Swapping side chains in a nanobody against a Phytophthora DUF6818 protein

The target is a DUF6818 domain-containing protein from Phytophthora, possibly a single domain of it. The site combines several helices with neighbouring loops, and the binder is a nanobody (VHH) of 118 residues.

Target sequence: MVQRGRRAGYHNYSVNEQMLLCTVAAEVKPLGRNMWEEVALEYNSRRGRSWLERDYDSLRRKFRNLYGKTKPTGNNDGFPPKLRPIALAHEVQYAIEMKGGAHVA

Starting nanobody: QVQLVESGGGLVQAGGSLRLSCVVSGSVFSIYIVGWYRQAPGKQRELVAAILPLGSTHYVDSVKGRFTISKDNAKKTVYLQMNSLKPEDTADYFCNLLTFSRGFDEVWGQGTQVTVSS

A model of the two together, with the target as the first chain:
Amino acid sequence: MVQRGRRAGYHNYSVNEQMLLCTVAAEVKPLGRNMWEEVALEYNSRRGRSWLERDYDSLRRKFRNLYGKTKPTGNNDGFPPKLRPIALAHEVQYAIEMKGGAHVA
Amino acid sequence: QVQLVESGGGLVQAGGSLRLSCVVSGSVFSIYIVGWYRQAPGKQRELVAAILPLGSTHYVDSVKGRFTISKDNAKKTVYLQMNSLKPEDTADYFCNLLTFSRGFDEVWGQGTQVTVSS
Repeated sequence: MVQRGRRAGYHNYSVNEQMLLCTVAAEVKPLGRNMWEEVALEYNSRRGRSWLERDYDSLRRKFRNLYGKTKPTGNNDGFPPKLRPIALAHEVQYAIEMKGGAHVA
Repeated sequence: QVQLVESGGGLVQAGGSLRLSCVVSGSVFSIYIVGWYRQAPGKQRELVAAILPLGSTHYVDSVKGRFTISKDNAKKTVYLQMNSLKPEDTADYFCNLLTFSRGFDEVWGQGTQVTVSS
């Protein structure tokens, strides 16, 4: 099990960073490290100027964190911006699995 | 540039149905979320339904079971089928698109009025 390590300067992802991550992941549909490196190149080329540059491992781990959260159920909260990355991550992960054949097989 | 044009609003009796259309033009190859919002006079604009790129849907509780959001990729059109309409559904209905092609973009249509008479 990976232990949580903290060093000075580690930053949470903002909602906009999460949305960009999920958007790029939807475009690339990454299977394996090389494609997550593609996600990182594209994410960093499109990030906001004030945003932290992120390596592929940080992006992949954040994506897994988003996918691991409960899928929004369509509750009456108006689909707040905070839940949009989680919902998108679930859809993108399903598409990644379809690309790799894990669900179909 | 992305543009949204709504249509299909009108006057309908309570219990009736309408189908709203939102035609998306421009950069349609991007990953995007489409939502329908509504705004009654003197009220804030509220989400009604949303459809995600792979077809997952989200509805507010007040319309679940009555409204259905769907899309036709060939026509670049998102629909809102509204059944069992009630006077409280009376509002301007707006299509909204969220895309992240070059960072966050939000686009609104001009709206279509729905009036449900009792």

Every structure and outcome here is predicted, and none comes from measurement. Numbering runs sequentially along each chain, without an antibody scheme.

In the starting model, the binder's CDR2 loop lies against target Phe79, Ala87, Leu88 and Glu91. CDR1 meets target Thr23 and Ala26, while CDR3 reaches target Met19, Leu20, Thr23 and Arg46. Each mutant is built from and compared with the working design, the best so far, and its swaps are kept only if it improves on that design.

1. What do p.Leu52Lys and p.Pro53Gln do to the interaction with the target? They are predicted to loosen it greatly. In the starting CDR2, Leu52 rests on target Phe79, Ala87 and Glu91, and Pro53 on target Leu88. The mutant cannot be placed reliably, so its contacts are unknown, but charged and polar side chains probably suit this largely nonpolar patch poorly.

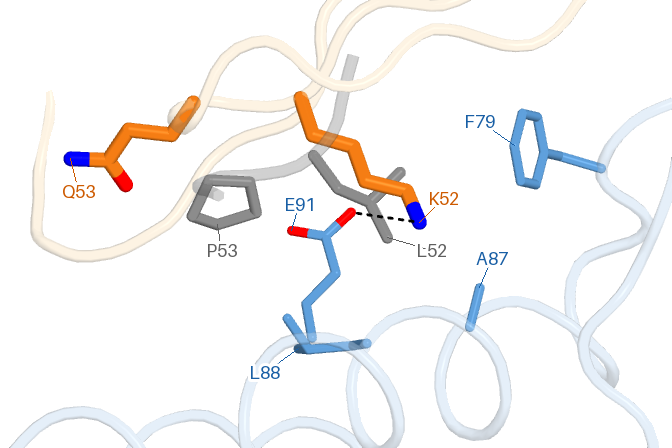
The swaps p.Leu52Lys and p.Pro53Gln beside target Phe79, Ala87, Leu88 and Glu91, with old side chains gray, new ones orange and target residues blue. In every panel, a dashed line is a polar contact in that particular model; the text goes by what most predictions agree on, which may be fewer bonds.

2. In what direction, if any, would p.Leu54Pro and p.Arg102Gly move binding? Sharply downward, by prediction. Leu54 in CDR2 lies against target Glu91 and shares a backbone hydrogen bond with it, whereas Arg102 in CDR3 only grazes target Arg46. No dependable complex emerges. Proline lacks a backbone NH and restricts loop shape, so it may disrupt the hold on Glu91.

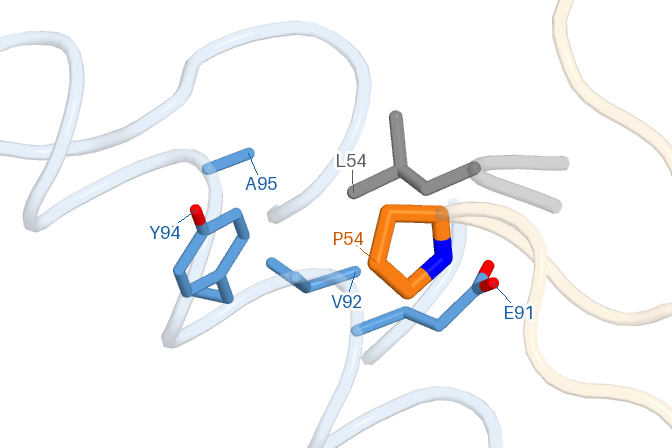
The p.Leu54Pro swap, laid onto the earlier pose, near target Glu91, Val92, Tyr94 and Ala95.

3. Do p.Leu52Lys and p.Leu54Asn hurt or help binding? They hurt predicted binding badly. Both CDR2 leucines touch target Glu91 beforehand, and the mutant's position is uncertain. A lysine might seem a natural partner for glutamate, but the result suggests that a nearby opposite charge does not make up for lost nonpolar surface.

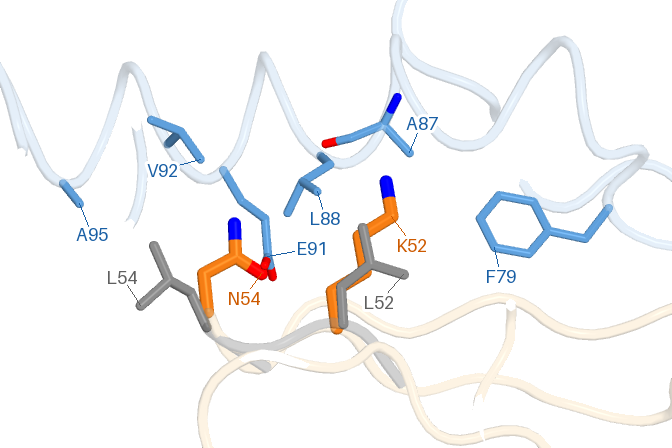
The swaps p.Leu52Lys and p.Leu54Asn, laid onto the earlier pose, with target Phe79, Ala87, Glu91 and Val92.

4. How do p.Leu54Trp and p.His58Gly affect the interaction? The modelled interaction becomes far looser. Within CDR2, tryptophan adds bulk where leucine meets target Glu91, and glycine removes the ring that lies on target Gly74 and Phe79. Either crowding or lost packing could be responsible, and there is no trustworthy structure to decide between them.

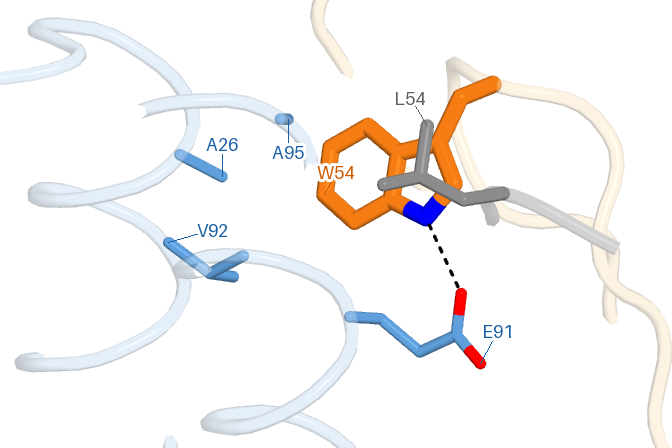
The p.Leu54Trp swap with target Ala26, Glu91, Val92 and Ala95.

5. Which way, if any, would p.Leu98Tyr and p.Phe100Asp shift binding? Predicted binding stays about where it is. In CDR3, Leu98 only brushes target Arg84, while Tyr98 settles against it and target Met19. Binder Phe100 covers target Met19, Leu20 and Thr23 and has a backbone hydrogen bond with target Arg46; Asp100 trades these for a salt bridge to that arginine. Gains and losses may cancel, and neither swap is kept.

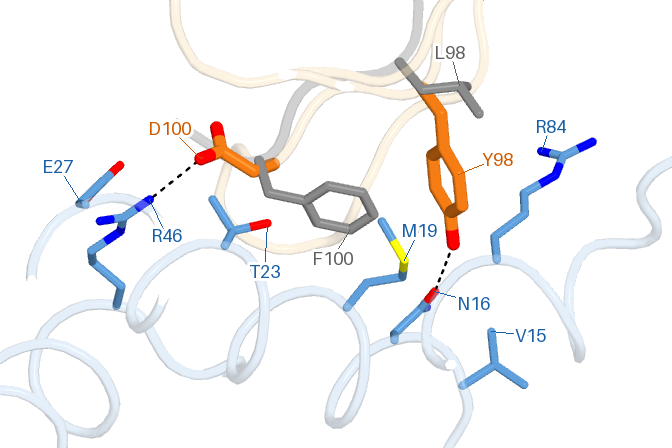
The swaps p.Phe100Asp and p.Leu98Tyr with target Met19, Thr23, Arg46 and Arg84.

6. Is binding helped or hurt by p.Pro53Asp and p.Leu98Ile? Neither, as far as the prediction goes. In CDR2, Asp53 exchanges proline's contact with target Leu88 for a backbone hydrogen bond with target Glu91, and Ile98 in CDR3 now presses on target Arg84. The nanobody shifts, bringing its Ile31 and Ile33 onto Leu88, which may offset packing lost elsewhere. The starting nanobody remains the working design.

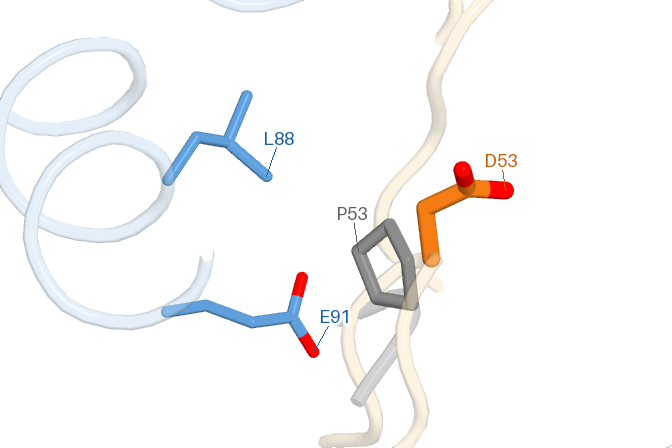
The p.Pro53Asp swap beside target Leu88 and Glu91.

7. What happens to the interaction with p.Leu52Gln and p.Leu54Ile? It is expected to loosen greatly. Glutamine brings a polar amide to the CDR2 position facing target Phe79 and Ala87. Isoleucine branches next to the backbone, which might disturb the turn that holds target Glu91. Both ideas are tentative because the mutant finds no convincing placement.

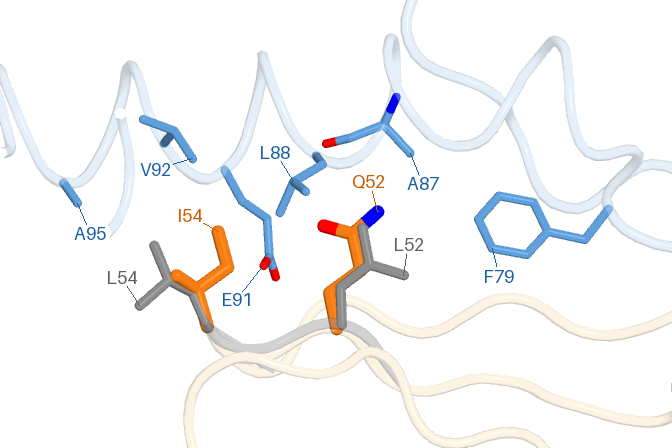
The swaps p.Leu52Gln and p.Leu54Ile, laid onto the earlier pose, near target Phe79, Ala87, Glu91 and Val92.

8. In what direction, if any, would p.His58Phe and p.Leu98Ile move binding? Upward, by prediction. In CDR2, Phe58 keeps histidine's contacts with target Gly74 and Phe79 and adds target Pro72, Thr73 and Ala87, so a nonpolar ring seems to suit this corner. In CDR3, Ile98 again meets target Arg84 more fully than leucine does. Neither swap is tested alone, and both enter the working design.

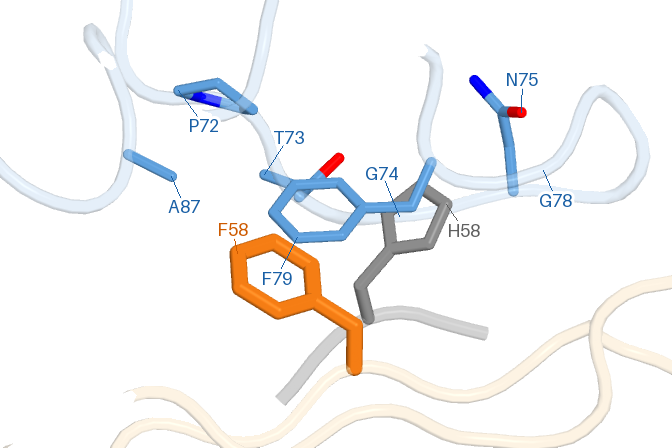
The p.His58Phe swap with target Pro72, Thr73, Gly74, Phe79 and Ala87.

9. Do p.Ala50Val and p.Phe104Leu hurt or help binding? They help predicted binding greatly. Val50 in CDR2 touches target Phe79 as alanine does, perhaps filling the space better. In CDR3, Leu104 retains phenylalanine's contact with target Asn16 and adds target Met19. Binder Asp61 also gains a backbone hydrogen bond with target Asn75, although some packing disappears, including that of binder Leu52 on Phe79. The credit belongs to the pair, and both join the working design.

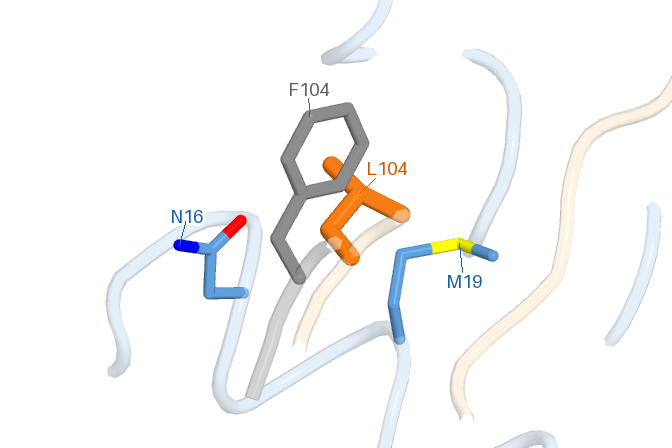
The p.Phe104Leu swap beside target Asn16 and Met19.

10. What do p.Val50Thr and p.Ser101Ala do to the interaction? They loosen the computed interaction severely. Thr50 in CDR2 still meets target Phe79, and position 101 in CDR3 only skims target Arg46 with either side chain. Threonine resembles valine in shape, so its hydroxyl may be unwelcome beside the aromatic ring. Binder Ile33 also loses touch with target Phe79 and Leu88.

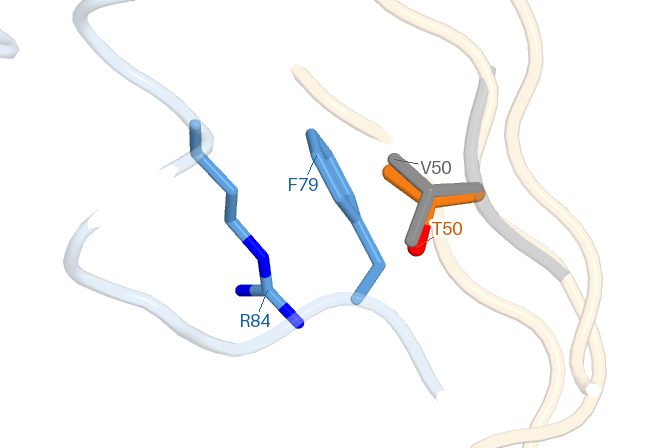
The p.Val50Thr swap with target Phe79 and Arg84, the old binder laid onto the new pose.

11. Where, if anywhere, would p.Ile33Glu and p.Phe58His take binding? Far downward, in the model. In CDR1, Glu33 forms a salt bridge with target Arg84 but gives up isoleucine's packing against target Phe79 and Leu88. In CDR2, His58 keeps Phe79 but loses target Thr73 and Gly74, and the nanobody shifts. The new charge pair apparently cannot repay these losses.

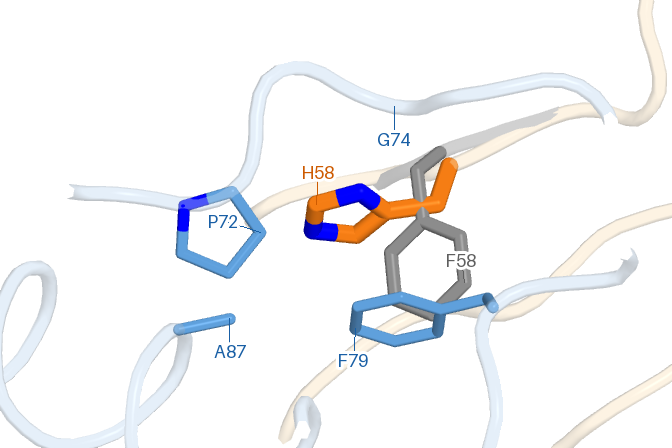
The p.Phe58His swap with target Pro72, Gly74, Phe79 and Ala87, the old binder laid onto the new pose.

12. Does binding gain or suffer from p.Gly55Pro and p.Phe58Asn? It is predicted to suffer heavily. In CDR2, Gly55 has a backbone hydrogen bond with target Glu91, and Phe58 covers target Thr73, Gly74 and Phe79. The mutant has no reliable binding arrangement. Proline cannot donate a backbone hydrogen bond and asparagine lacks a broad nonpolar face, so either could contribute.

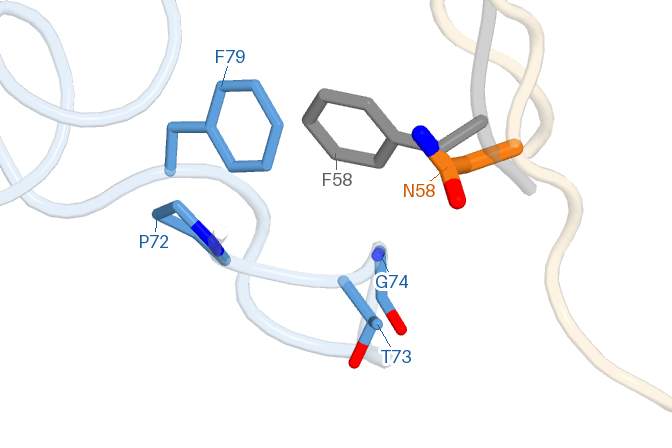
The p.Phe58Asn swap near target Pro72, Thr73, Gly74 and Phe79.

13. How does the interaction respond to p.Leu52Ile and p.Leu104His? It is predicted to become much looser. Ile52 in CDR2 keeps leucine's contacts with target Ala87 and Glu91, while His104 in CDR3 keeps target Asn16 but loses target Met19. The backbone hydrogen bond between binder Asp61 and target Asn75 also goes. Histidine may suit methionine less well, but these modest changes do not fully explain so large a drop.

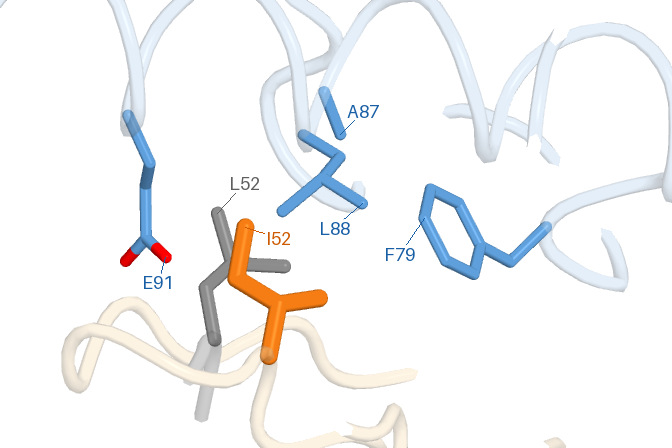
The p.Leu52Ile swap with target Phe79, Ala87, Leu88 and Glu91.

14. In what direction, if any, would p.Val50Ala and p.Pro53Ile move binding? Downward, by prediction. In CDR2, Ala50 still touches target Phe79, with a smaller side chain. Ile53 keeps target Leu88 and adds target Thr23 and Ala26, plus a backbone hydrogen bond with target Glu91. However, binder Ile31 loses target Thr23, Ala26 and Glu27, so the new isoleucine may merely displace a useful neighbour.

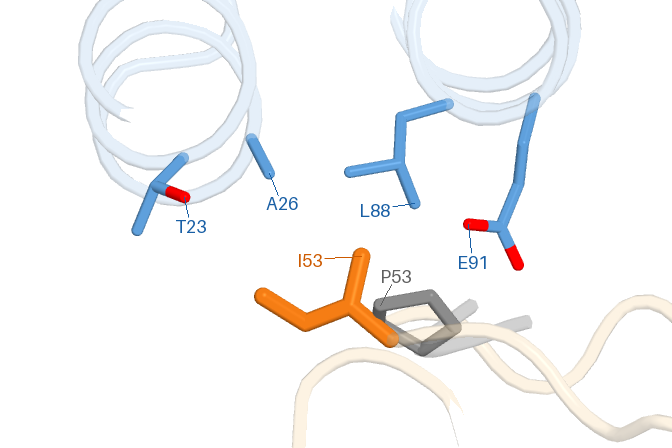
The p.Pro53Ile swap beside target Thr23, Ala26, Leu88 and Glu91.

15. Do p.Val50Arg and p.Leu54Asp hurt or help binding? They hurt modelled binding severely. In CDR2, Val50 sits against target Phe79, and Leu54 against target Lys29, Glu91 and Val92. Where the mutant would sit is unclear. Arginine is plausibly too large and polar for the first spot, and aspartate may be repelled by Glu91 in the second.

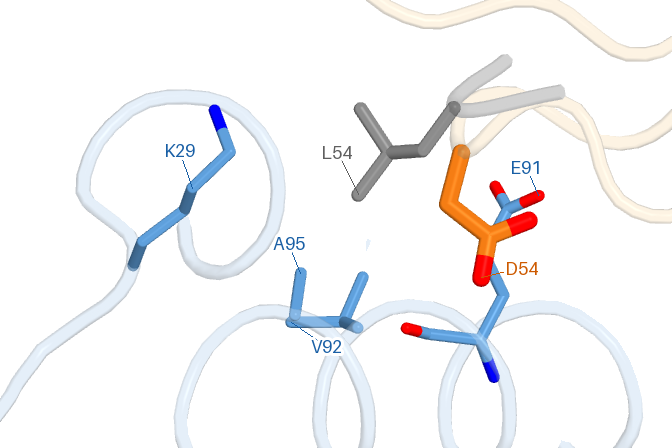
The p.Leu54Asp swap, laid onto the earlier pose, with target Lys29, Glu91, Val92 and Ala95.

16. What do p.Ile31Tyr and p.Ile98Trp do to the interaction? They are expected to loosen it greatly. Tyr31 in CDR1 keeps target Ala26 and Glu27 but loses target Thr23. Trp98 in CDR3 extends beyond target Arg84 to target Met19 and Pro81. Meanwhile, binder Ile33, Leu47 and Asp61 lose contacts with target Leu88, Gly74 and Asn75, respectively, suggesting that the larger rings unsettle the wider fit.

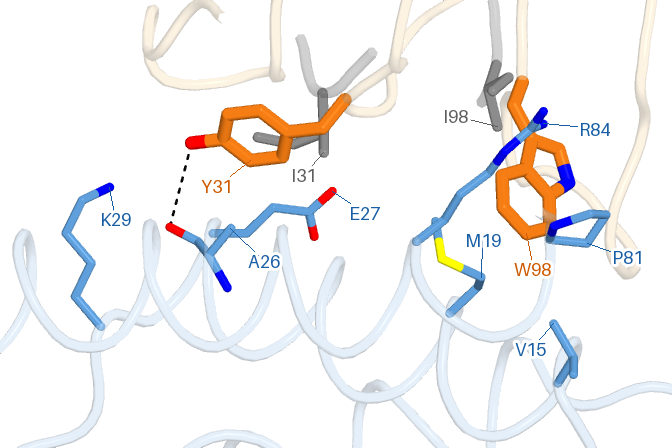
The swaps p.Ile31Tyr and p.Ile98Trp with target Met19, Ala26, Glu27, Pro81 and Arg84.

17. Which way, if any, would p.Leu52Ile and p.Tyr59Ile move binding? Steeply downward, according to the prediction. In CDR2, Leu52 lies on target Ala87 and Glu91, while Tyr59 scarcely reaches target Thr73 and Asn75. The mutant's placement is too uncertain for contacts to explain the result. It shares p.Leu52Ile with mutant 13, which hints that side-chain shape matters there, though the tyrosine might also support the nanobody's own structure.

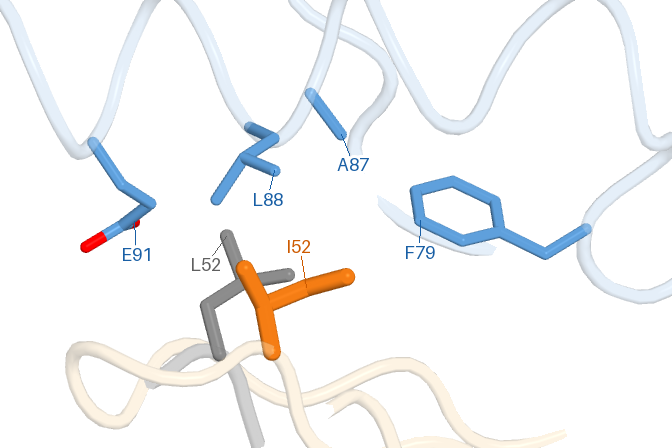
The p.Leu52Ile swap near target Phe79, Ala87, Leu88 and Glu91.

The best design overall is mutant 9, which carries p.Ala50Val, p.His58Phe, p.Leu98Ile and p.Phe104Leu. It is predicted to bind far better than the starting nanobody, and its interface is modelled with confidence.

Final nanobody: QVQLVESGGGLVQAGGSLRLSCVVSGSVFSIYIVGWYRQAPGKQRELVAVILPLGSTFYVDSVKGRFTISKDNAKKTVYLQMNSLKPEDTADYFCNLITFSRGLDEVWGQGTQVTVSS

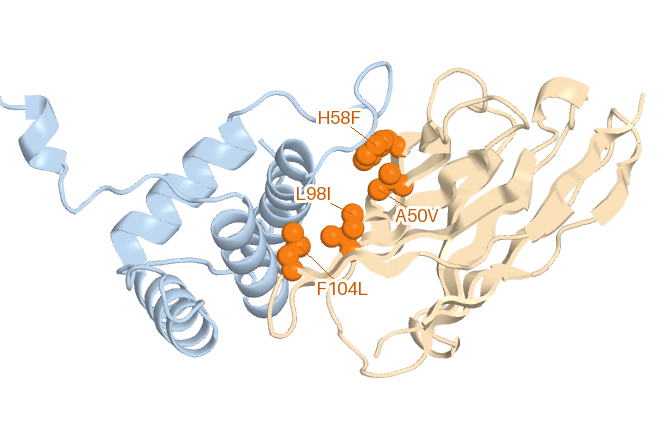
The whole final complex, with the target pale blue, the binder pale orange and side chains that differ from the start as orange spheres.

What does this target want from a binder? The predictions favor closely fitting nonpolar side chains around target Phe79, Ala87 and Leu88, supplied by binder Ile33, Val50, Leu52, Pro53 and Phe58. They also favor an intact binder turn of Leu54, Gly55 and Ser56, which hydrogen bonds to target Glu91. Binder Phe58 and framework residues Leu47 and Val60 cover the target loop at Gly74, and binder Asp61 hydrogen bonds to target Asn75.

Elsewhere, the favored design uses medium-sized aliphatic side chains: Ile31 against target Thr23, Ala26 and Glu27, Ile98 against target Arg84, and Leu104 against target Asn16 and Met19. Binder Phe100 meets target Leu20 and Trp51, and binder Glu106 forms a salt bridge with target Arg84. Aspartate at binder position 53 or 100 appears tolerated in the starting nanobody alongside a swap at 98, but brings no net predicted gain.

The predictions argue against replacing binder Leu52 or Leu54, even with isoleucine, and against proline at 54 or 55. They also disfavor polar or charged side chains at binder positions 33, 50, 58 and 104, and large rings at 31 and 98 together. Because every mutant carries two swaps, each single-position preference is an inference, best supported at 52 and 54, where the pattern recurs with several different partners.